# Fitting a nanobody to a Lachnospiraceae thioesterase domain

A tyrosine marks this site on a thioesterase domain-containing protein from Lachnospiraceae. It sits on a strand among charged and hydrophobic neighbours, where the starting nanobody rests its CDR3 loop. Every structure and outcome here comes from computer prediction, and none has been measured in an experiment.

Target sequence: MSKQKLEENRDLIVNNRFALHNHVVLTDLEEESAEGYLDVEDDVTNAYGMVHGGAFYALADVIAGMTARGSGHAYVTQTADLHYLASTAEKRIYGHSYVLRRGSKTAVIAAEVTDSKGKKLFLATFTFYCVDGRVAVKREENKRADS

Starting nanobody: QVQLQESGGGLVQAGGSLRLSCAASGGTSSIKAMAWFRQAPGKAREFAAGIYVTTGVTDYEDSVKGRFTISRDNAKNTMYLQMNSLKPEDTAVYYCAARTGPKEIPALSVESMDYWGKGTQVTVSS

Predicted complex (target, then binder):
Amino acid sequence: MSKQKLEENRDLIVNNRFALHNHVVLTDLEEESAEGYLDVEDDVTNAYGMVHGGAFYALADVIAGMTARGSGHAYVTQTADLHYLASTAEKRIYGHSYVLRRGSKTAVIAAEVTDSKGKKLFLATFTFYCVDGRVAVKREENKRADS
Amino acid sequence: QVQLQESGGGLVQAGGSLRLSCAASGGTSSIKAMAWFRQAPGKAREFAAGIYVTTGVTDYEDSVKGRFTISRDNAKNTMYLQMNSLKPEDTAVYYCAARTGPKEIPALSVESMDYWGKGTQVTVSS
Repeated sequence: MSKQKLEENRDLIVNNRFALHNHVVLTDLEEESAEGYLDVEDDVTNAYGMVHGGAFYALADVIAGMTARGSGHAYVTQTADLHYLASTAEKRIYGHSYVLRRGSKTAVIAAEVTDSKGKKLFLATFTFYCVDGRVAVKREENKRADS
Repeated sequence: QVQLQESGGGLVQAGGSLRLSCAASGGTSSIKAMAWFRQAPGKAREFAAGIYVTTGVTDYEDSVKGRFTISRDNAKNTMYLQMNSLKPEDTAVYYCAARTGPKEIPALSVESMDYWGKGTQVTVSS
């Protein structure tokens, strides 16, 4: 990703009031992946002092959305399948998202959330819908030739 | 492949300052994050400060916030740790570490680090 594109995408996360409200920090951004973390403050814990289920989704949705925008297009969330695998008492959760499939109108993005030692806490699959035209897609033959 | 070399450790009086350096070589374009860990006598190696290369985000262990500042010189592939207002409890061996490539563990933890320096001793006398 070019320096200019990284700066543009960084400006998008800084202006994302939902991400800021939920304490989401973007730590890496690539063309087809992203990483981030969420700081567990009292306002994102459940009645037992554990990370709220909504906080897992907030981290996953933010970083998956940034992964979808790697095409240079605008997207809205169409569907998401969510799996809450375990809880944690840690004060930070960590997310990684990556492209499963990018089509001309949809992007299928996976997001995984772990604790600091790699224990899987949450898994999601998103379908994002492109709202500003059609995404140029690479031909399958060229993509597989030398990868 | 990645080689890390620390420098700048030494003996300093409480209230003093030191600046650690970590020079990275070999395969440096694959580095996604760099961090300093420290190990006091009889204790586990623990995170002190780190920097995510792509975004420039920095992170600090609570006991060093406001006293330590991490930075990176992209042209030299060198990470720095400016340590001010040093306390005797900061006495430890300080290790530089680096993480390469995308990882399922995006944390700045011992478990997520791929390459380690040999360490440099910092001793803070009262």

Residues are numbered sequentially along each chain, not by an antibody scheme. At the start, the binder's CDR3 lies against that tyrosine, the target's Tyr94, and the Ser116–Gly118 loop. CDR2 follows the target's Val25–Asp28 strand, and CDR1 reaches its Glu30. Each round changes the current lead and is compared with it.

## Ser109→Asn

Is the Ser109→Asn variant predicted to be the better binder? Yes, and it becomes the current lead. Both side chains at this CDR3 position hydrogen-bond to the backbone of the target's Ser116, so the contacts do not explain the gain.

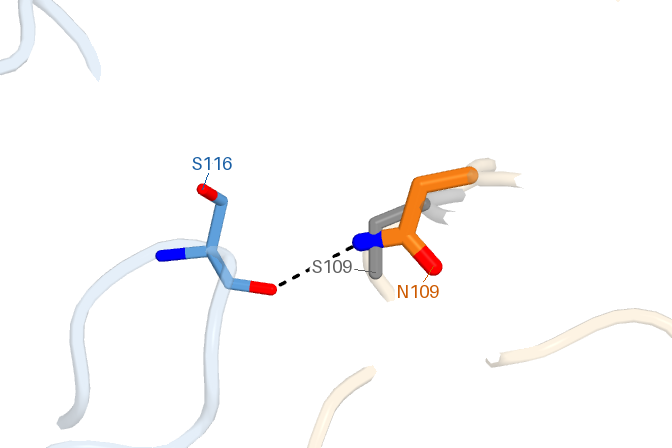
Ser109→Asn beside the target's Ser116, with the old side chain gray, the new one orange and target residues blue. In every panel, a dashed line is a polar contact in that particular model; only those that persist from model to model count as bonds in the text.

## Thr55→Glu and Val57→Ile

Are Thr55→Glu and Val57→Ile deleterious to predicted binding? Yes, severely, and both are dropped. In CDR2, Thr55 hydrogen-bonds to the backbone of the target's Leu26 and Thr27. Glutamate trades these bonds for a salt bridge with the target's Arg10, while Ile57 touches the target's Val25 just as valine does. Losing the grip on the strand is a plausible cost, though neither change is tried alone.

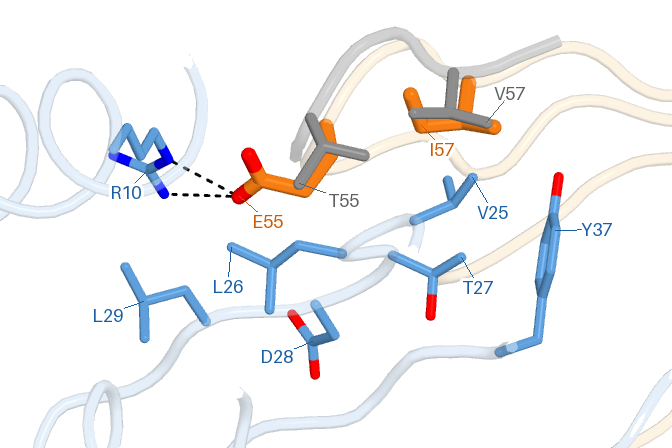
Thr55→Glu and Val57→Ile near the target's Arg10 and Val25–Leu29.

## Pro106→Leu and Ala107→Lys

In the model, do Pro106→Leu and Ala107→Lys tighten or loosen the complex? They tighten it, and both join the current lead. In CDR3, Pro106 contacts the target's Glu35 and Tyr94, whereas leucine lies on Tyr94 and Gly95. Lys107 keeps alanine's contacts with the target's Tyr94 and Ser116. Longer side chains may cover the aromatic ring better. Elsewhere, the binder's Thr54 gains a hydrogen bond to the target's Leu29 backbone, and the binder's Arg99 loses its salt bridge to Glu35.

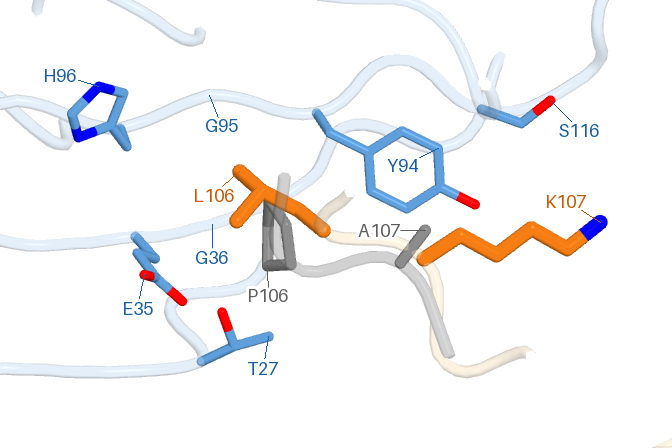
Pro106→Leu and Ala107→Lys around the target's Glu35, Tyr94, Gly95 and Ser116.

## Thr55→Phe and Lys107→Val

What would you expect Thr55→Phe and Lys107→Val to do to binding? They are predicted to weaken it, so neither stays. Phenylalanine spreads onto the target's Leu6, Arg10 and Leu29 but has no hydroxyl, and threonine's bonds to the strand backbone vanish. The binder's Thr54 also loses its bond to Leu29. Val107 touches the same target residues as lysine. Wider packing may be poor compensation for backbone hydrogen bonds.

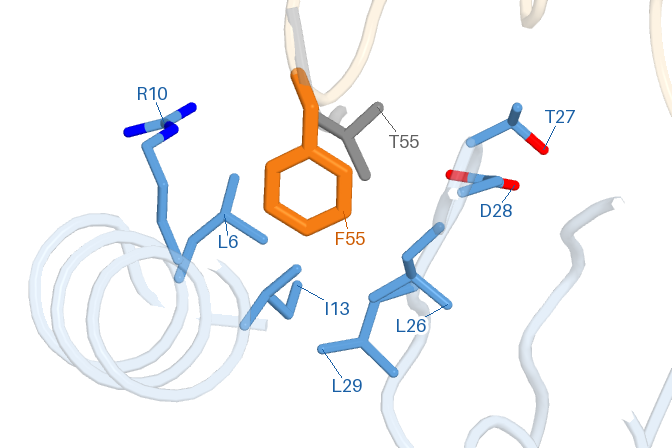
Thr55→Phe among the target's Leu6, Arg10, Ile13 and Leu26–Leu29.

## Tyr52→Arg and Asn109→Arg

What is the computed verdict on Tyr52→Arg with Asn109→Arg? Highly detrimental, and the pair is discarded. In the current lead, CDR2's Tyr52 rests on the target's Thr27, and Asn109 now only grazes the target's Ser116. The model cannot place the variant reliably, so what the arginines touch is unknown.

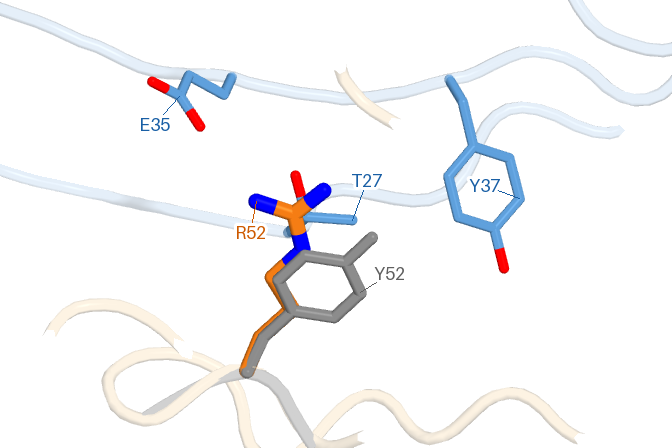
Tyr52→Arg laid onto the earlier design's pose, near the target's Thr27, Glu35 and Tyr37.

## Lys32→Arg and Thr54→Ser

Do Lys32→Arg and Thr54→Ser strengthen the binder's predicted hold? Yes, and both enter the current lead. CDR1's Lys32 by now forms a salt bridge with the target's Asp28, which arginine preserves. Ser54 keeps threonine's hydrogen bonds to the target's Asp28 and Leu29 backbone, and its own backbone gains one to the target's Asn9. The binder's Thr55 also reaches Ile13 and Leu29. Shedding a methyl group may let CDR2 settle closer, but arginine could share the credit.

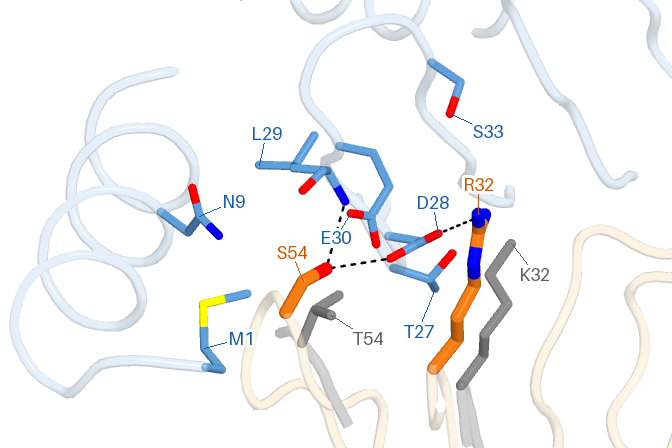
Thr54→Ser and Lys32→Arg beside the target's Asn9, Asp28, Leu29 and Glu30.

## Ile105→Tyr and Lys107→Gly

Is the variant with Ile105→Tyr and Lys107→Gly predicted to bind better? No, far worse, and it is set aside. In CDR3, tyrosine keeps isoleucine's contact with the target's Lys117. Glycine, lacking a side chain, hardly meets the target's Tyr94, on which lysine rests. CDR2 also loses touch with the target's Asn9 and Ile13. This round cannot apportion the blame.

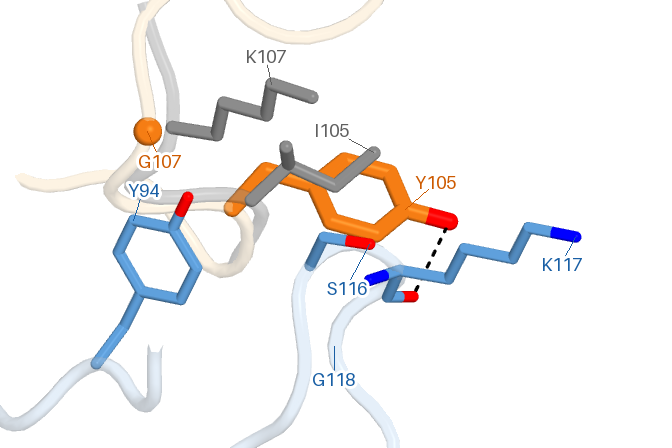
Ile105→Tyr and Lys107→Gly near the target's Tyr94 and Ser116–Gly118.

## Ser54→Ile and Asp59→Asn

Do Ser54→Ile and Asp59→Asn harm modelled binding? Yes, and the current lead stands. Isoleucine exchanges serine's hydrogen bonds for hydrophobic contact with the target's Leu6 and Leu29. Further along CDR2, neutral Asn59 hydrogen-bonds to the target's Tyr37 and Arg92 but gives up aspartate's salt bridge with that arginine. Either loss could account for the decline.

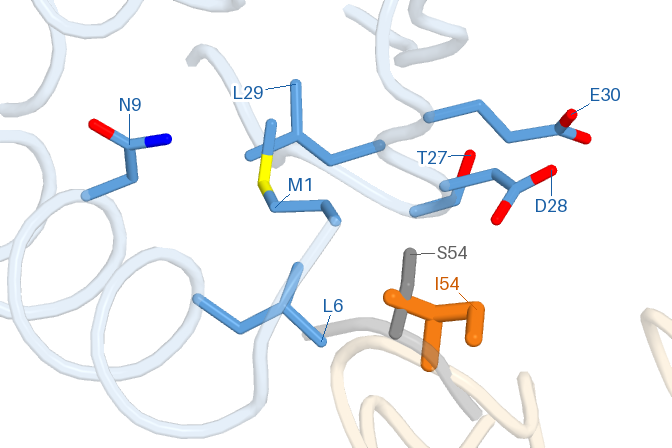
Ser54→Ile among the target's Leu6, Asn9, Asp28 and Leu29.

## Ile105→Tyr

Does Ile105→Tyr alone tighten or loosen the modelled complex? It loosens it greatly and is not kept. Tyrosine retains the contact with the target's Lys117 and adds Gly118, so lost contacts are not the explanation. Isoleucine's compact, branched shape may suit the loop better. This change is damaging even without glycine at binder position 107.

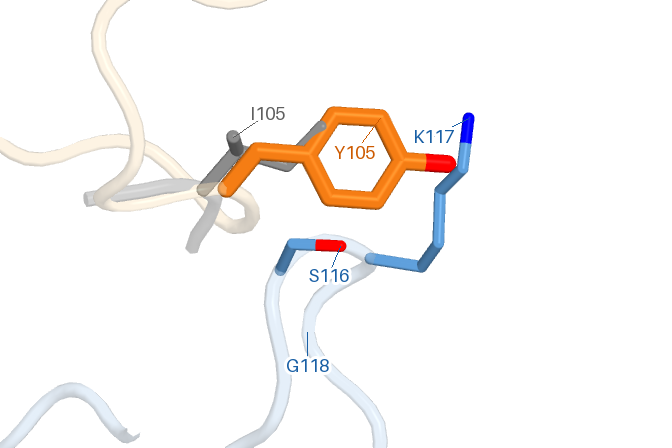
Ile105→Tyr against the target's Ser116, Lys117 and Gly118.

## Arg32→Trp and Ile105→Met

What should we expect from Arg32→Trp with Ile105→Met? A steep fall in predicted binding, so both are dropped. Tryptophan lacks the charge for arginine's salt bridge with the target's Asp28, and flexible methionine replaces the isoleucine resting on the target's Lys117. No dependable binding arrangement emerges, leaving the new contacts unknown.

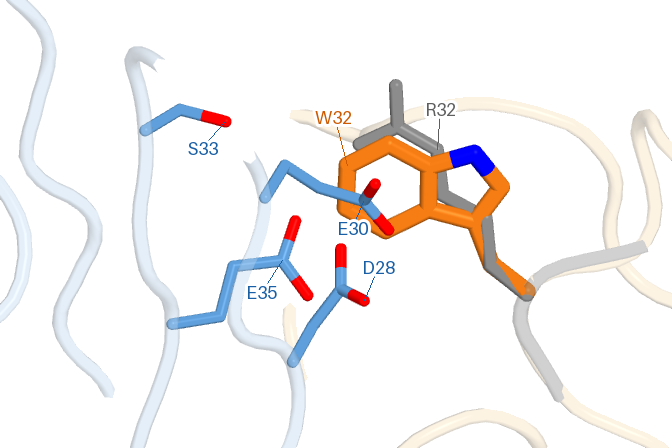
Arg32→Trp laid onto the earlier design's pose, near the target's Asp28, Glu30 and Glu35.

## Ile105→Leu and Leu106→Phe

How does the model judge Ile105→Leu with Leu106→Phe? As very detrimental, and neither is retained. The binder shifts, and the two positions roughly swap partners. Leu105 leaves the target's Lys117 for Glu35, Gly36 and Tyr94, while Phe106 leaves the Tyr94 patch for Lys117 and Gly118. CDR2 loses the target's Asn9 and Ile13. Side-chain shape here appears to matter beyond simple hydrophobicity.

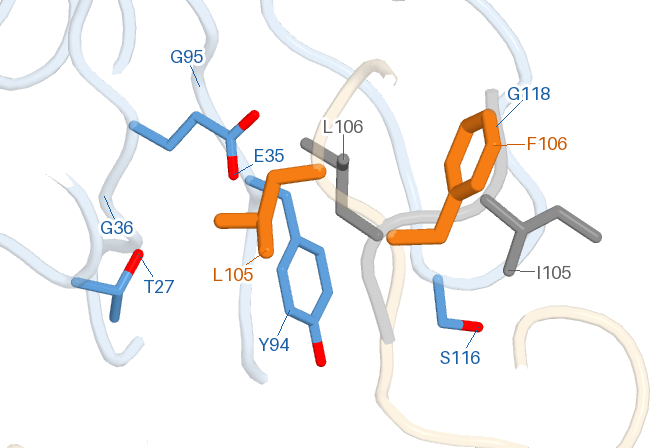
Ile105→Leu and Leu106→Phe near the target's Glu35, Tyr94 and Gly118, with the old binder laid onto the new pose.

## Ile105→Leu and Lys107→Gln

Do Ile105→Leu and Lys107→Gln strengthen the computed grip? No, it becomes much weaker, and the current lead remains. Position 105 still touches the target's Lys117, and position 107 its Tyr94. The binder's Ser54 loses its bond to Asn9, while its Arg32 and Arg99 gain salt bridges to Glu30 and Glu35. These contacts do little to explain so large a drop.

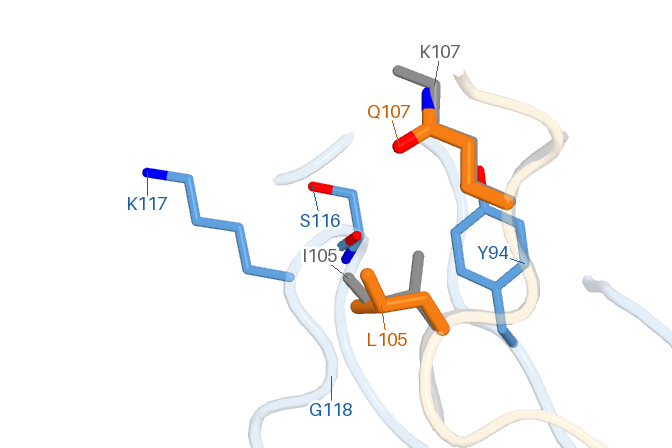
Ile105→Leu and Lys107→Gln beside the target's Tyr94 and Ser116–Gly118.

## Arg99→Lys

Is the Arg99→Lys variant predicted to be the better binder? No, it is far worse, and arginine stays. This CDR3 arginine only brushes the target's Glu35, and lysine makes no consistent target contact. Positive charge alone is evidently not enough. Arginine's reach or its flat guanidinium group may help support the loop, though the contacts cannot show this.

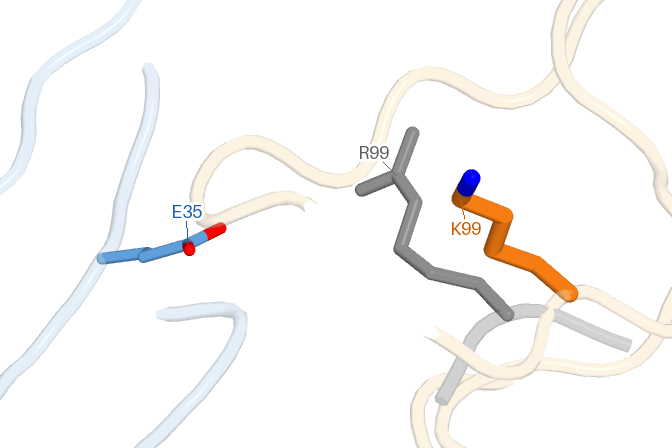
Arg99→Lys near the target's Glu35.

## Tyr52→Leu and Asn109→Thr

Are Tyr52→Leu and Asn109→Thr deleterious in the prediction? Yes, heavily, and they are discarded. Leucine removes the ring lying on the target's Thr27, and threonine shortens a side chain at the fringe of the target's Ser116. The variant's placement is uncertain. Tyrosine's firmer contact makes its loss the likelier cause, but these positions are only ever changed together.

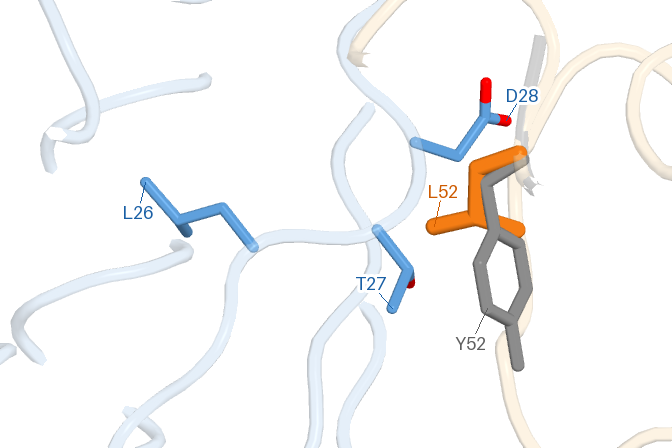
Tyr52→Leu laid onto the earlier design's pose, beside the target's Leu26, Thr27 and Asp28.

## Arg32→Lys and Arg99→Trp

In the model, do Arg32→Lys and Arg99→Trp tighten or loosen the complex? They loosen it sharply, with no trustworthy pose, and neither is kept. Lysine at 32 pairs with the target's Asp28 in an earlier lead. Suspicion therefore falls more on the bulky, uncharged tryptophan replacing arginine near the target's Glu35, especially as Arg99→Lys also fares badly.

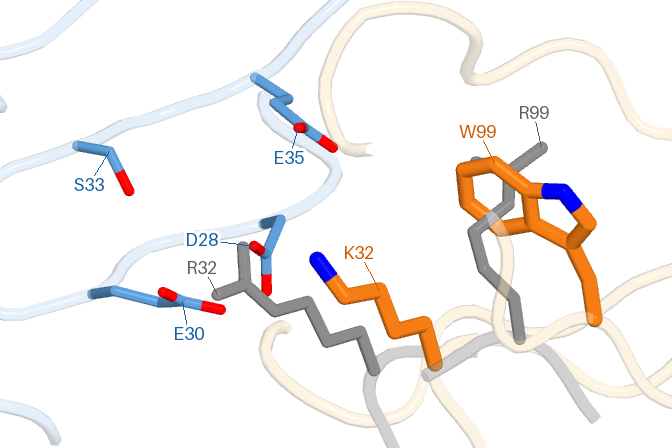
Arg32→Lys and Arg99→Trp near the target's Asp28, Glu30 and Glu35.

## Asp59→Trp

What would you expect Asp59→Trp to do to binding? The prediction is a drastic weakening, so aspartate stays. Tryptophan cannot form aspartate's salt bridge with the target's Arg92, and the model no longer settles on a convincing complex. Added bulk may contribute, but lost charge is what this variant shares with the one carrying Asn59.

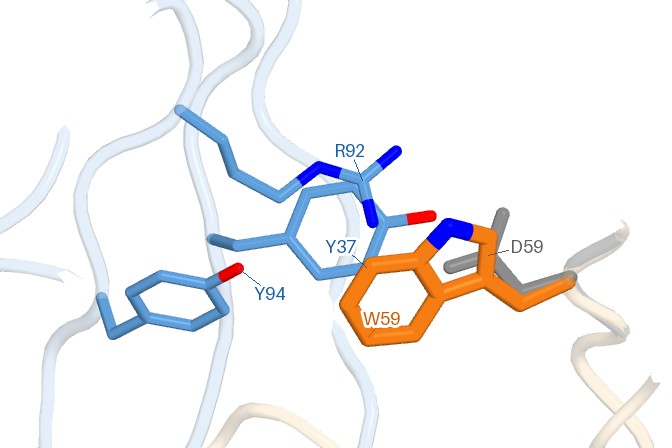
Asp59→Trp laid onto the earlier design's pose, near the target's Tyr37, Arg92 and Tyr94.

## What this target wants

The best design carries Lys32→Arg, Thr54→Ser, Pro106→Leu, Ala107→Lys and Ser109→Asn. It is predicted to bind far better than the start, with a confidently modelled interface.

Its sequence is: QVQLQESGGGLVQAGGSLRLSCAASGGTSSIRAMAWFRQAPGKAREFAAGIYVSTGVTDYEDSVKGRFTISRDNAKNTMYLQMNSLKPEDTAVYYCAARTGPKEILKLNVESMDYWGKGTQVTVSS

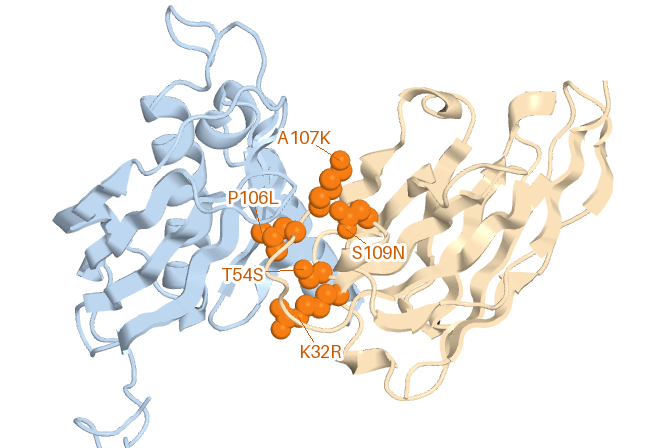
The whole final complex, with the target pale blue, the binder pale orange and side chains that differ from the start as orange spheres.

Along the target's Val25–Leu29 strand, the predictions favor small hydroxyl-bearing residues at binder positions 54 and 55, where serine and threonine hydrogen-bond to the backbone. Tyr52 and Val57 pack alongside them. Charge pairs complete this side, with the binder's Arg32 meeting Asp28 and its Asp59 meeting Arg92.

In CDR3, they favor Leu106 and Lys107 together over the target's Tyr94, and Ile105 against its Lys117. They also favor Arg99 and Asn109, although both touch the target only lightly.

The predictions argue against tyrosine at binder position 105, lysine at 99 and tryptophan at 59, each very costly on its own. Paired changes also caution against replacing Tyr52, putting other hydrophobic residues at 105, or trading CDR2's backbone hydrogen bonds for bulk or a new salt bridge.